The target is the virulence factor VirK from Salmonella enterica.

Target sequence: MARLSFSFIRHEGKQIALVAGLQGPSKHVGPQVIRNATKDCYGLFPKRMLYEAFATLMQACNVDEIYAVSENNHVYRQLRYLFQKKKTFVASYSEFWESLNGVKKGALYHLPSQVMRKAPESIPSKKRAEYRKRYHILDTIIQEVNSLSR

Starting minibinder: MKLASVERDPEGFLLRKTMEAPEPESSSTTPREYVDRIVEAARATLELIRENDGAEHVAAALFERLLAQ

The predicted pose of the binder on its target:
Amino acid sequence: MARLSFSFIRHEGKQIALVAGLQGPSKHVGPQVIRNATKDCYGLFPKRMLYEAFATLMQACNVDEIYAVSENNHVYRQLRYLFQKKKTFVASYSEFWESLNGVKKGALYHLPSQVMRKAPESIPSKKRAEYRKRYHILDTIIQEVNSLSR
Amino acid sequence: MKLASVERDPEGFLLRKTMEAPEPESSSTTPREYVDRIVEAARATLELIRENDGAEHVAAALFERLLAQ
């Protein structure tokens, strides 16, 4: 469904989560399985569900900020090769980080701890039931991940 | 199947953790089943973090270099 790789770094007195990659479904999974998962979750993408769970977990772990490495950066590719020595390189495109309202800073994206949602007035009336169910799934994930740390 | 794992690179610079929600095995899966997979991945990842709490690596120079690009 999705996989997220990360490391903890201390920088200037802050605990940072550095996301090295966020991978969606394997290309070996048929496109019909991917479409079914998206439809079953009212338009939610697996990457978004996993990221919101991850961001919630990071808050519970007292992480101050979350950053992601840009996949198109030569330094990133060299570092992955040197540290991981694995060639299963399916990385998130800058498009996904920007869809979360990430802000580019050098070779990194500064990511939000809480992903913004569409304002109710911006949702077409025909899609309001779908978005309500979508956000309920995300709220359920957030609530249950928060319960893990109690 | 591992929902969370940790690796140290051969040079010892990073302690890389992975949080993984596996693919549904059936094309007929409820929203609750997707939530369960995600939350279980988070639970396994939290346990992994707690087991490795004292094994943080300082990579400030790497992080600063990436910011400066």

All structures and binding outcomes here are computer predictions, not measurements.

The first round makes T18V and I38T, which are expected to leave the complex about as strong as before. On the binder's second strand, Val18 lies against VirK's Arg3 just as threonine did. In its first helix, Ile38 reached the target's Met1, Met49, Leu50 and Ile141, while the smaller, more polar threonine keeps only Ile141. The contacts don't explain why that loss costs so little.

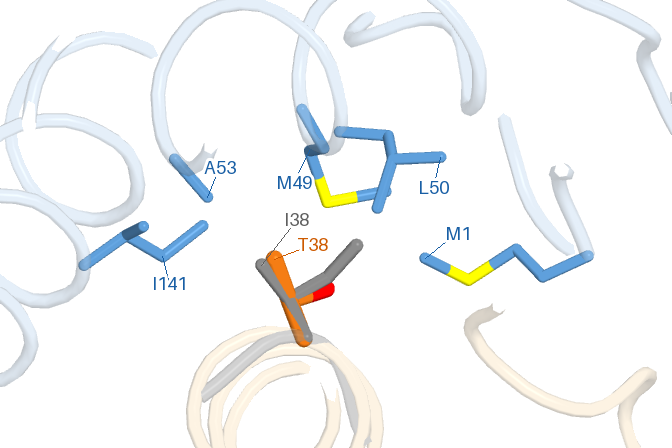
I38T beside VirK's Met1, Met49, Leu50 and Ile141, with the old side chain in gray, the new one in orange and target residues in blue. These views use one predicted model apiece and draw its polar contacts as dashes; a bond that most other predictions lack is treated as absent in the text.

Next the binder is altered by P31R and E56Q, and its predicted grip stays much as it was. Arg31, in the first helix, keeps proline's contact with VirK's Ile137 and adds hydrogen bonds to Tyr42 and the backbone of Asp40. The binder's loop residue Gln56 meets the target's Phe8 and hydrogen-bonds to Gln15, both of which glutamate only grazed. Such bonds may gain little because they replace bonds to water.

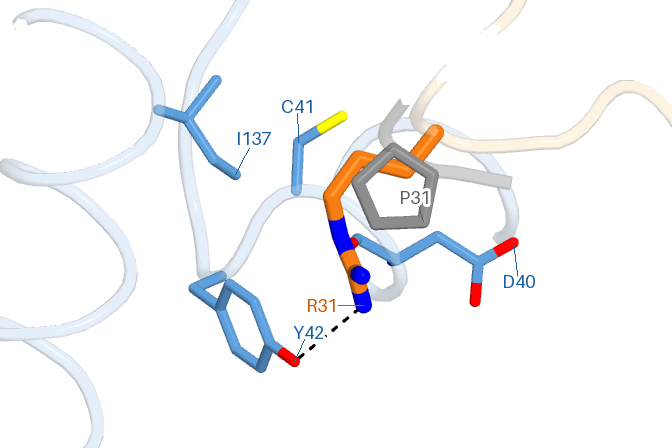
P31R with the target's Asp40, Tyr42 and Ile137.

The D9E and R50Q variant shows essentially unchanged binding in the model. Binder position 9, in a loop, has no lasting contact with VirK as either acid. In the first helix, Arg50 only brushed the target's Ser149, and glutamine makes no regular contact, so little was at stake.

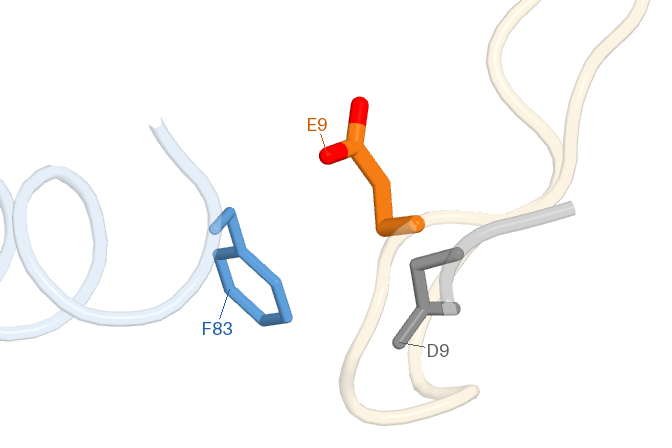
D9E with the target's Phe83.

For R16K with E23D, the predicted binding outlook is neutral. Lys16 loosens the contact that arginine made from the binder's strand to VirK's Ser5. In the following loop, Asp23 retains glutamate's hydrogen bond to the target's Met1 backbone and its contacts with Pro25 and Val29. It lies less closely against Met1 but adds hydrogen bonds to Ser26, apparently an even trade.

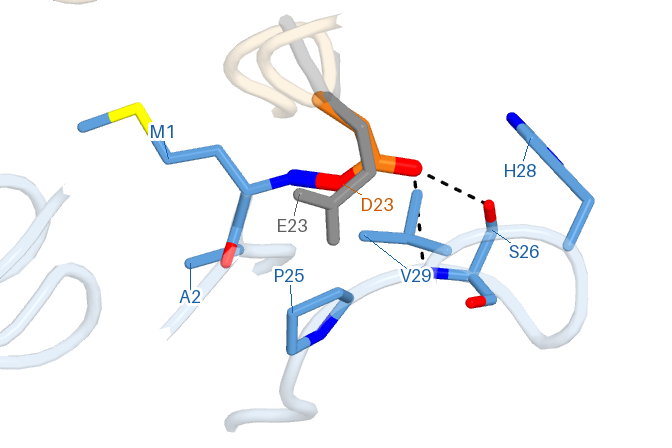
E23D among the target's Met1, Pro25, Ser26 and Val29.

Next to the running best, still the starting design, the variant with L15Q, E56K and L67V is predicted to bind about equally well. Binder residue 15 hydrogen-bonds to VirK's Ser7 through its backbone, which glutamine can do as well as leucine. Lys56 gives up glutamate's faint contacts, and the shorter Val67, in the second helix, only skims the target's Leu108, where leucine rested.

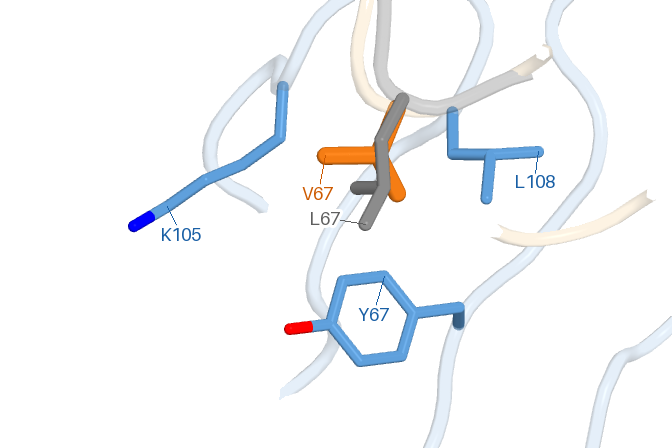
L67V with the target's Tyr67, Lys105 and Leu108.

R16W with I38Y comes out roughly equivalent to the running best in predicted binding. Where arginine met Ser5, tryptophan spreads over VirK's Phe6, Ser7, Leu18, Ala20, Leu79 and Phe83, a mostly greasy surface suited to its rings. Tyr38 keeps isoleucine's partners except the target's Met1, which also slips from the binder's Ala21 and Tyr34. Gains and losses may be cancelling.

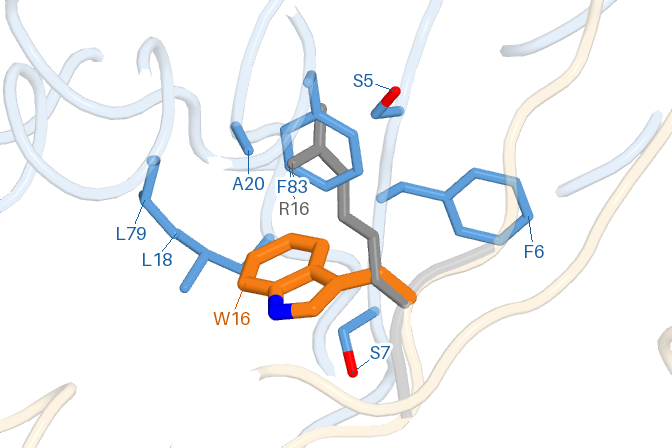
R16W against the target's Phe6, Ser7, Leu18, Ala20, Leu79 and Phe83.

L14V and E23A are expected to make little difference to the complex. Binder loop position 14 only grazes VirK's Ser7 with either side chain. Ala23 still touches the target's Met1 but loses glutamate's hydrogen bond and its reach to Pro25 and Val29, suggesting these are dispensable.

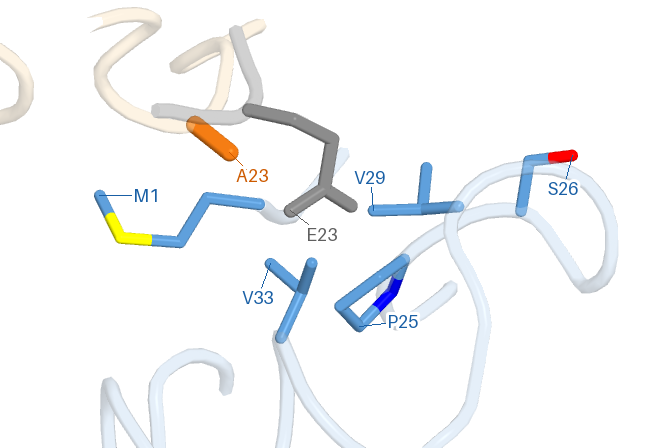
E23A with the target's Met1, Pro25 and Val29.

The binder then takes R16E, M19G and Y34E, and its modelled grip loosens. Met19 paired its backbone with VirK's Leu4 and set its side chain against Leu50, Ala53 and Phe54; glycine does neither. Glu16 loses the target's Ser5, and Glu34, in the first helix, swaps tyrosine's contacts with Met1, Ala37 and Cys41 for Met49.

The binder shifts, and its Leu15 and Lys17 lose their backbone bonds to the target's strand. Removing a hydrophobic anchor at 19 is a plausible cause, though any of the three substitutions could contribute.

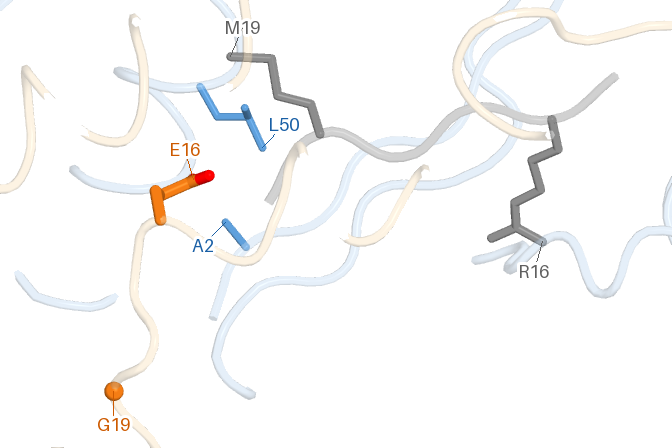
M19G and R16E with the target's Ala2 and Leu50, the old binder laid onto the new pose.

The M19Q, E23I and L46F variant shows reduced binding in the prediction. Glutamine is close to methionine in size but polar, and Gln19 leaves VirK's hydrophobic patch for Arg3, losing the backbone pairing with Leu4. Ile23 hardly reaches the target's Met1. In the first helix, Phe46 keeps leucine's contacts with VirK's Leu57 and Leu148 and adds Cys61 and Ser149. Since alanine was tolerated at 23, suspicion falls mainly on position 19, although the bulkier Phe46 is not cleared.

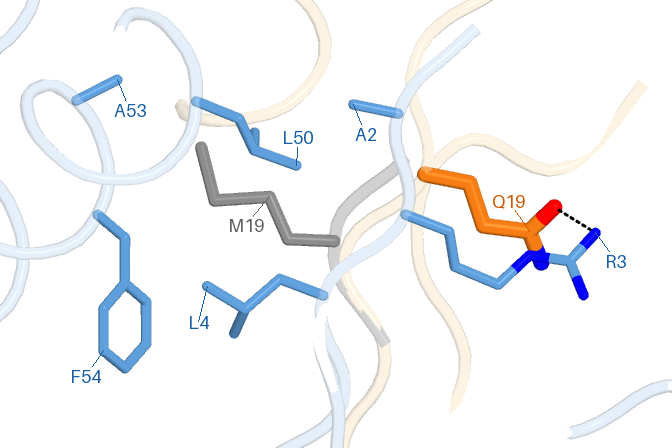
M19Q with the target's Arg3, Leu4, Leu50, Ala53 and Phe54.

With E23R and Y34W, binding is predicted to hold about level. Arg23 retains only the contact with VirK's Met1, so even a charge reversal seems acceptable here. Trp34 keeps the target's Cys41 and exchanges Met1 and Ala37 for Pro46 and Met49, one aromatic side chain apparently standing in for another.

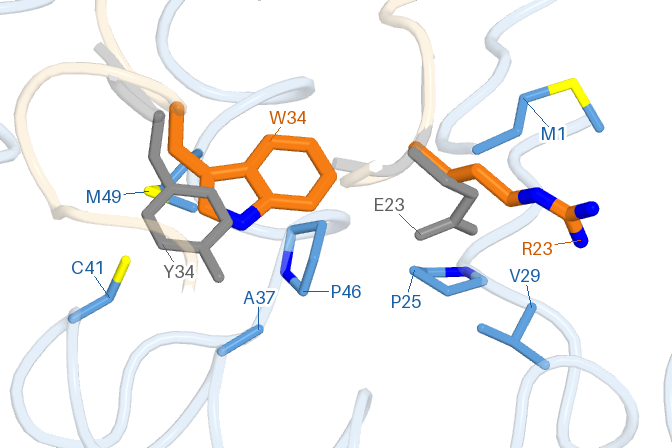
Y34W and E23R with the target's Met1, Pro25, Val29, Ala37, Cys41, Pro46 and Met49.

Compared with the running best, the variant with K17Y, M19D and V39R is predicted to bind far worse. The model cannot place it reliably, so there are no new contacts to read. Previously, the binder's Lys17 paired with VirK's Phe6 and lay against Phe6 and Phe8, while Val39 in the first helix touched Glu144. Aspartate at 19 would bring a charge to methionine's hydrophobic patch, a likely penalty, but the other substitutions may share the blame.

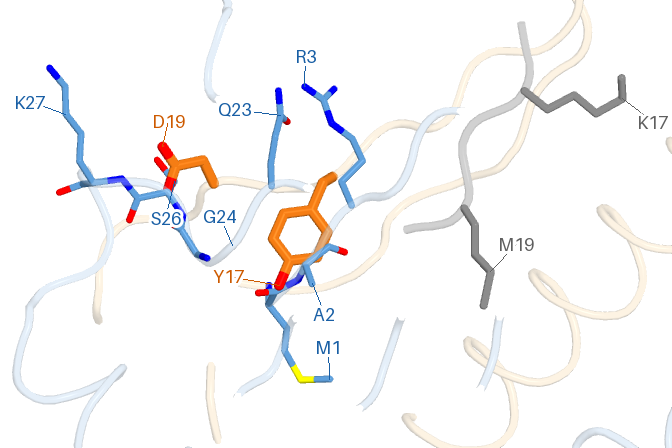
K17Y and M19D, with the variant laid onto the earlier design's pose and the target's Met1 to Arg3 and Gln23 to Lys27 drawn.

P31F, I49V and V58L together are computed to be on a par with the running best. Phe31 meets VirK's Ile137 as proline did. Val49, in the first helix, keeps the target's Phe6 and Phe8 but falls short of Cys61, and position 58 in the second helix stays out of regular contact. The hydrophobic character of these sites is preserved, which may be enough.

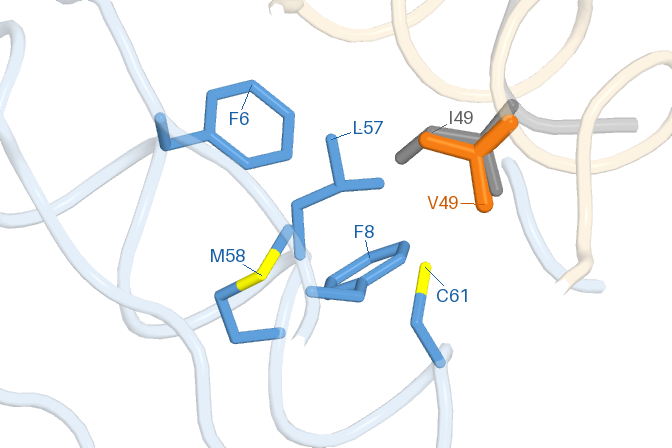
I49V with the target's Phe6, Phe8 and Cys61.

L14Y and E56S are expected to strengthen the complex. Tyr14 reaches VirK's Phe83, ring to ring, where leucine only grazed Ser7. Ser56 replaces glutamate's glancing contacts with a backbone hydrogen bond to the target's Phe8, and the binder's Ala55 and Ala60 take over from Ala59 against VirK's Ile9. A small side chain may let this loop settle against the target's strand, though the substitutions were not tested separately. Both carry forward into the new running best.

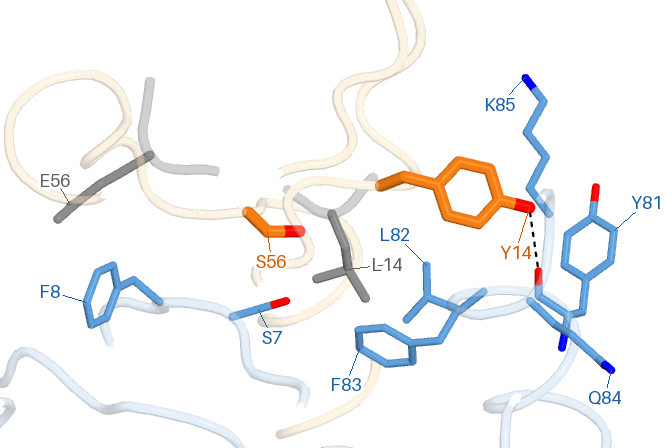
L14Y and E56S with the target's Ser7, Phe8 and Phe83.

Adding D9L, K17R and I38T keeps the predicted grip about where it was. Leu9 finds VirK's Tyr81 and Leu82, where aspartate had no regular partner. Arg17 reproduces lysine's backbone bond and its contacts with the target's Phe6 and Phe8, while Thr38 again keeps only Ile141. The new hydrophobic contacts might offset those lost.

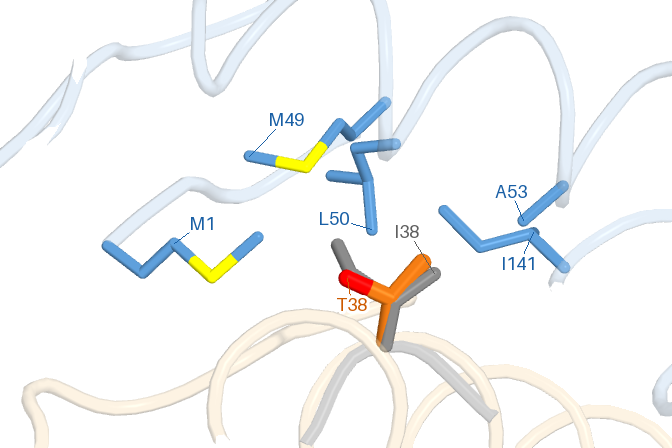
I38T with the target's Met1, Met49, Leu50 and Ile141.

The F13W and I38T variant also shows little change in modelled binding. From a binder loop, Trp13 reaches VirK's Ser7, Leu18 and Ala20, where phenylalanine made no lasting contact. Meanwhile the binder's Tyr14 loses the target's Phe83, its Leu62 loses Leu82, and Thr38 sheds the same partners as before. Once more, a tryptophan adds surface without a net gain.

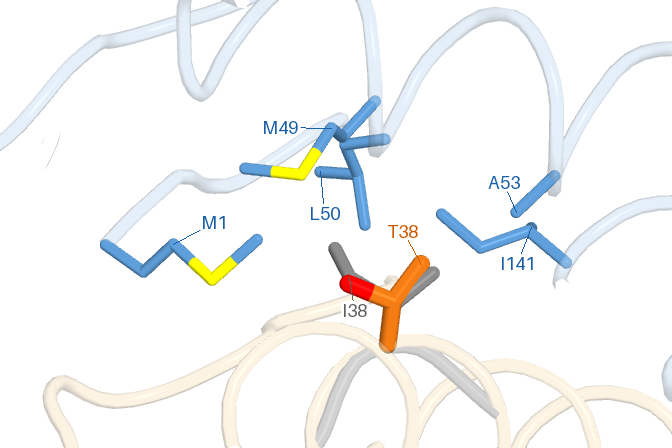
I38T in this variant, with the target's Met49, Leu50, Ala53 and Ile141.

For R16V, K17R and A55L, the predicted outlook for binding is positive. Leu55 extends alanine's contact with VirK's Ile9 to Phe8, a good hydrophobic match. Val16 gives up the contact with the target's Phe83 that arginine made in the running best, but valine favors strands and may steady this one. Arg17 keeps lysine's contacts. Leu55 offers the most visible explanation, although its effect is not isolated. All three join the running best.

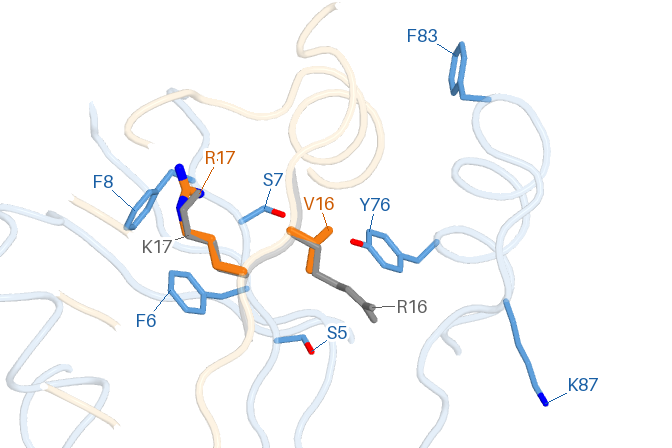
R16V and K17R with the target's Ser5, Phe6, Ser7, Phe8 and Phe83.

Y14L, L55A and S56E, which restore the starting residues, give weaker predicted binding than the running best. Ala55 loses VirK's Phe8 and Ile9, and Glu56 touches Phe8 but lacks serine's backbone bond. Tyr14 had no persistent contact in the running best, and leucine merely brushes the target's Ser7 and Leu79. That points to the loop at 55 and 56 as the likelier source of the loss, and the reversions are dropped.

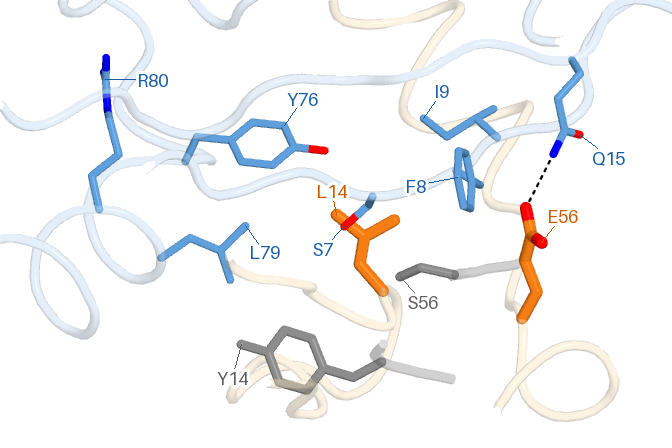
Y14L and S56E with the target's Ser7, Phe8, Ile9 and Leu79.

The best design overall carries L14Y, R16V, K17R, A55L and E56S. It has a confidently modelled interface and is predicted to bind far better than the start.

Final sequence: MKLASVERDPEGFYLVRTMEAPEPESSSTTPREYVDRIVEAARATLELIRENDGLSHVAAALFERLLAQ

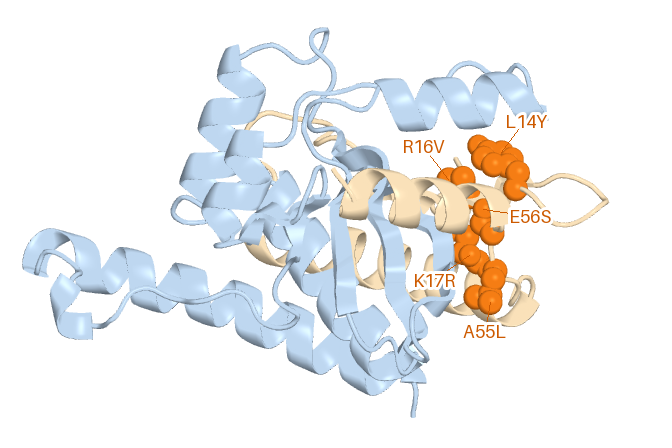
The final complex, with VirK in pale blue, the binder in pale orange and the side chains that differ from the start as orange spheres.

Against VirK, the predictions favor a binder strand whose backbone at 15, 17, 19 and 21 hydrogen-bonds along the target's first strand. Binder position 17 suits a long side chain, lysine or arginine, across VirK's Phe6 and Phe8. Position 19 appears to need a hydrophobic one, such as methionine, against Leu50, Ala53 and Phe54. Leucine at 55 and a small serine at 56 are favored beside the target's Phe8 and Ile9, in a design that also has tyrosine at 14 and valine at 16.

The binder's helices supply a largely hydrophobic face: Tyr34 by VirK's Cys41 and Met49, Val35 and Ile38 by Ile141, Leu46 by Leu57 and Leu148, and Ile49 by Phe6 and Phe8. Binder Phe63 and Leu66, never varied, cover the area around the target's Leu108. Positions 23, 31 and 38 accept varied side chains, and extra bulk or side-chain hydrogen bonds do not reliably help. The predictions argue against undoing the loop contacts at 55 and 56, and above all against glycine or a polar residue at 19, since every variant that replaced this methionine, always alongside other substitutions, fared worse.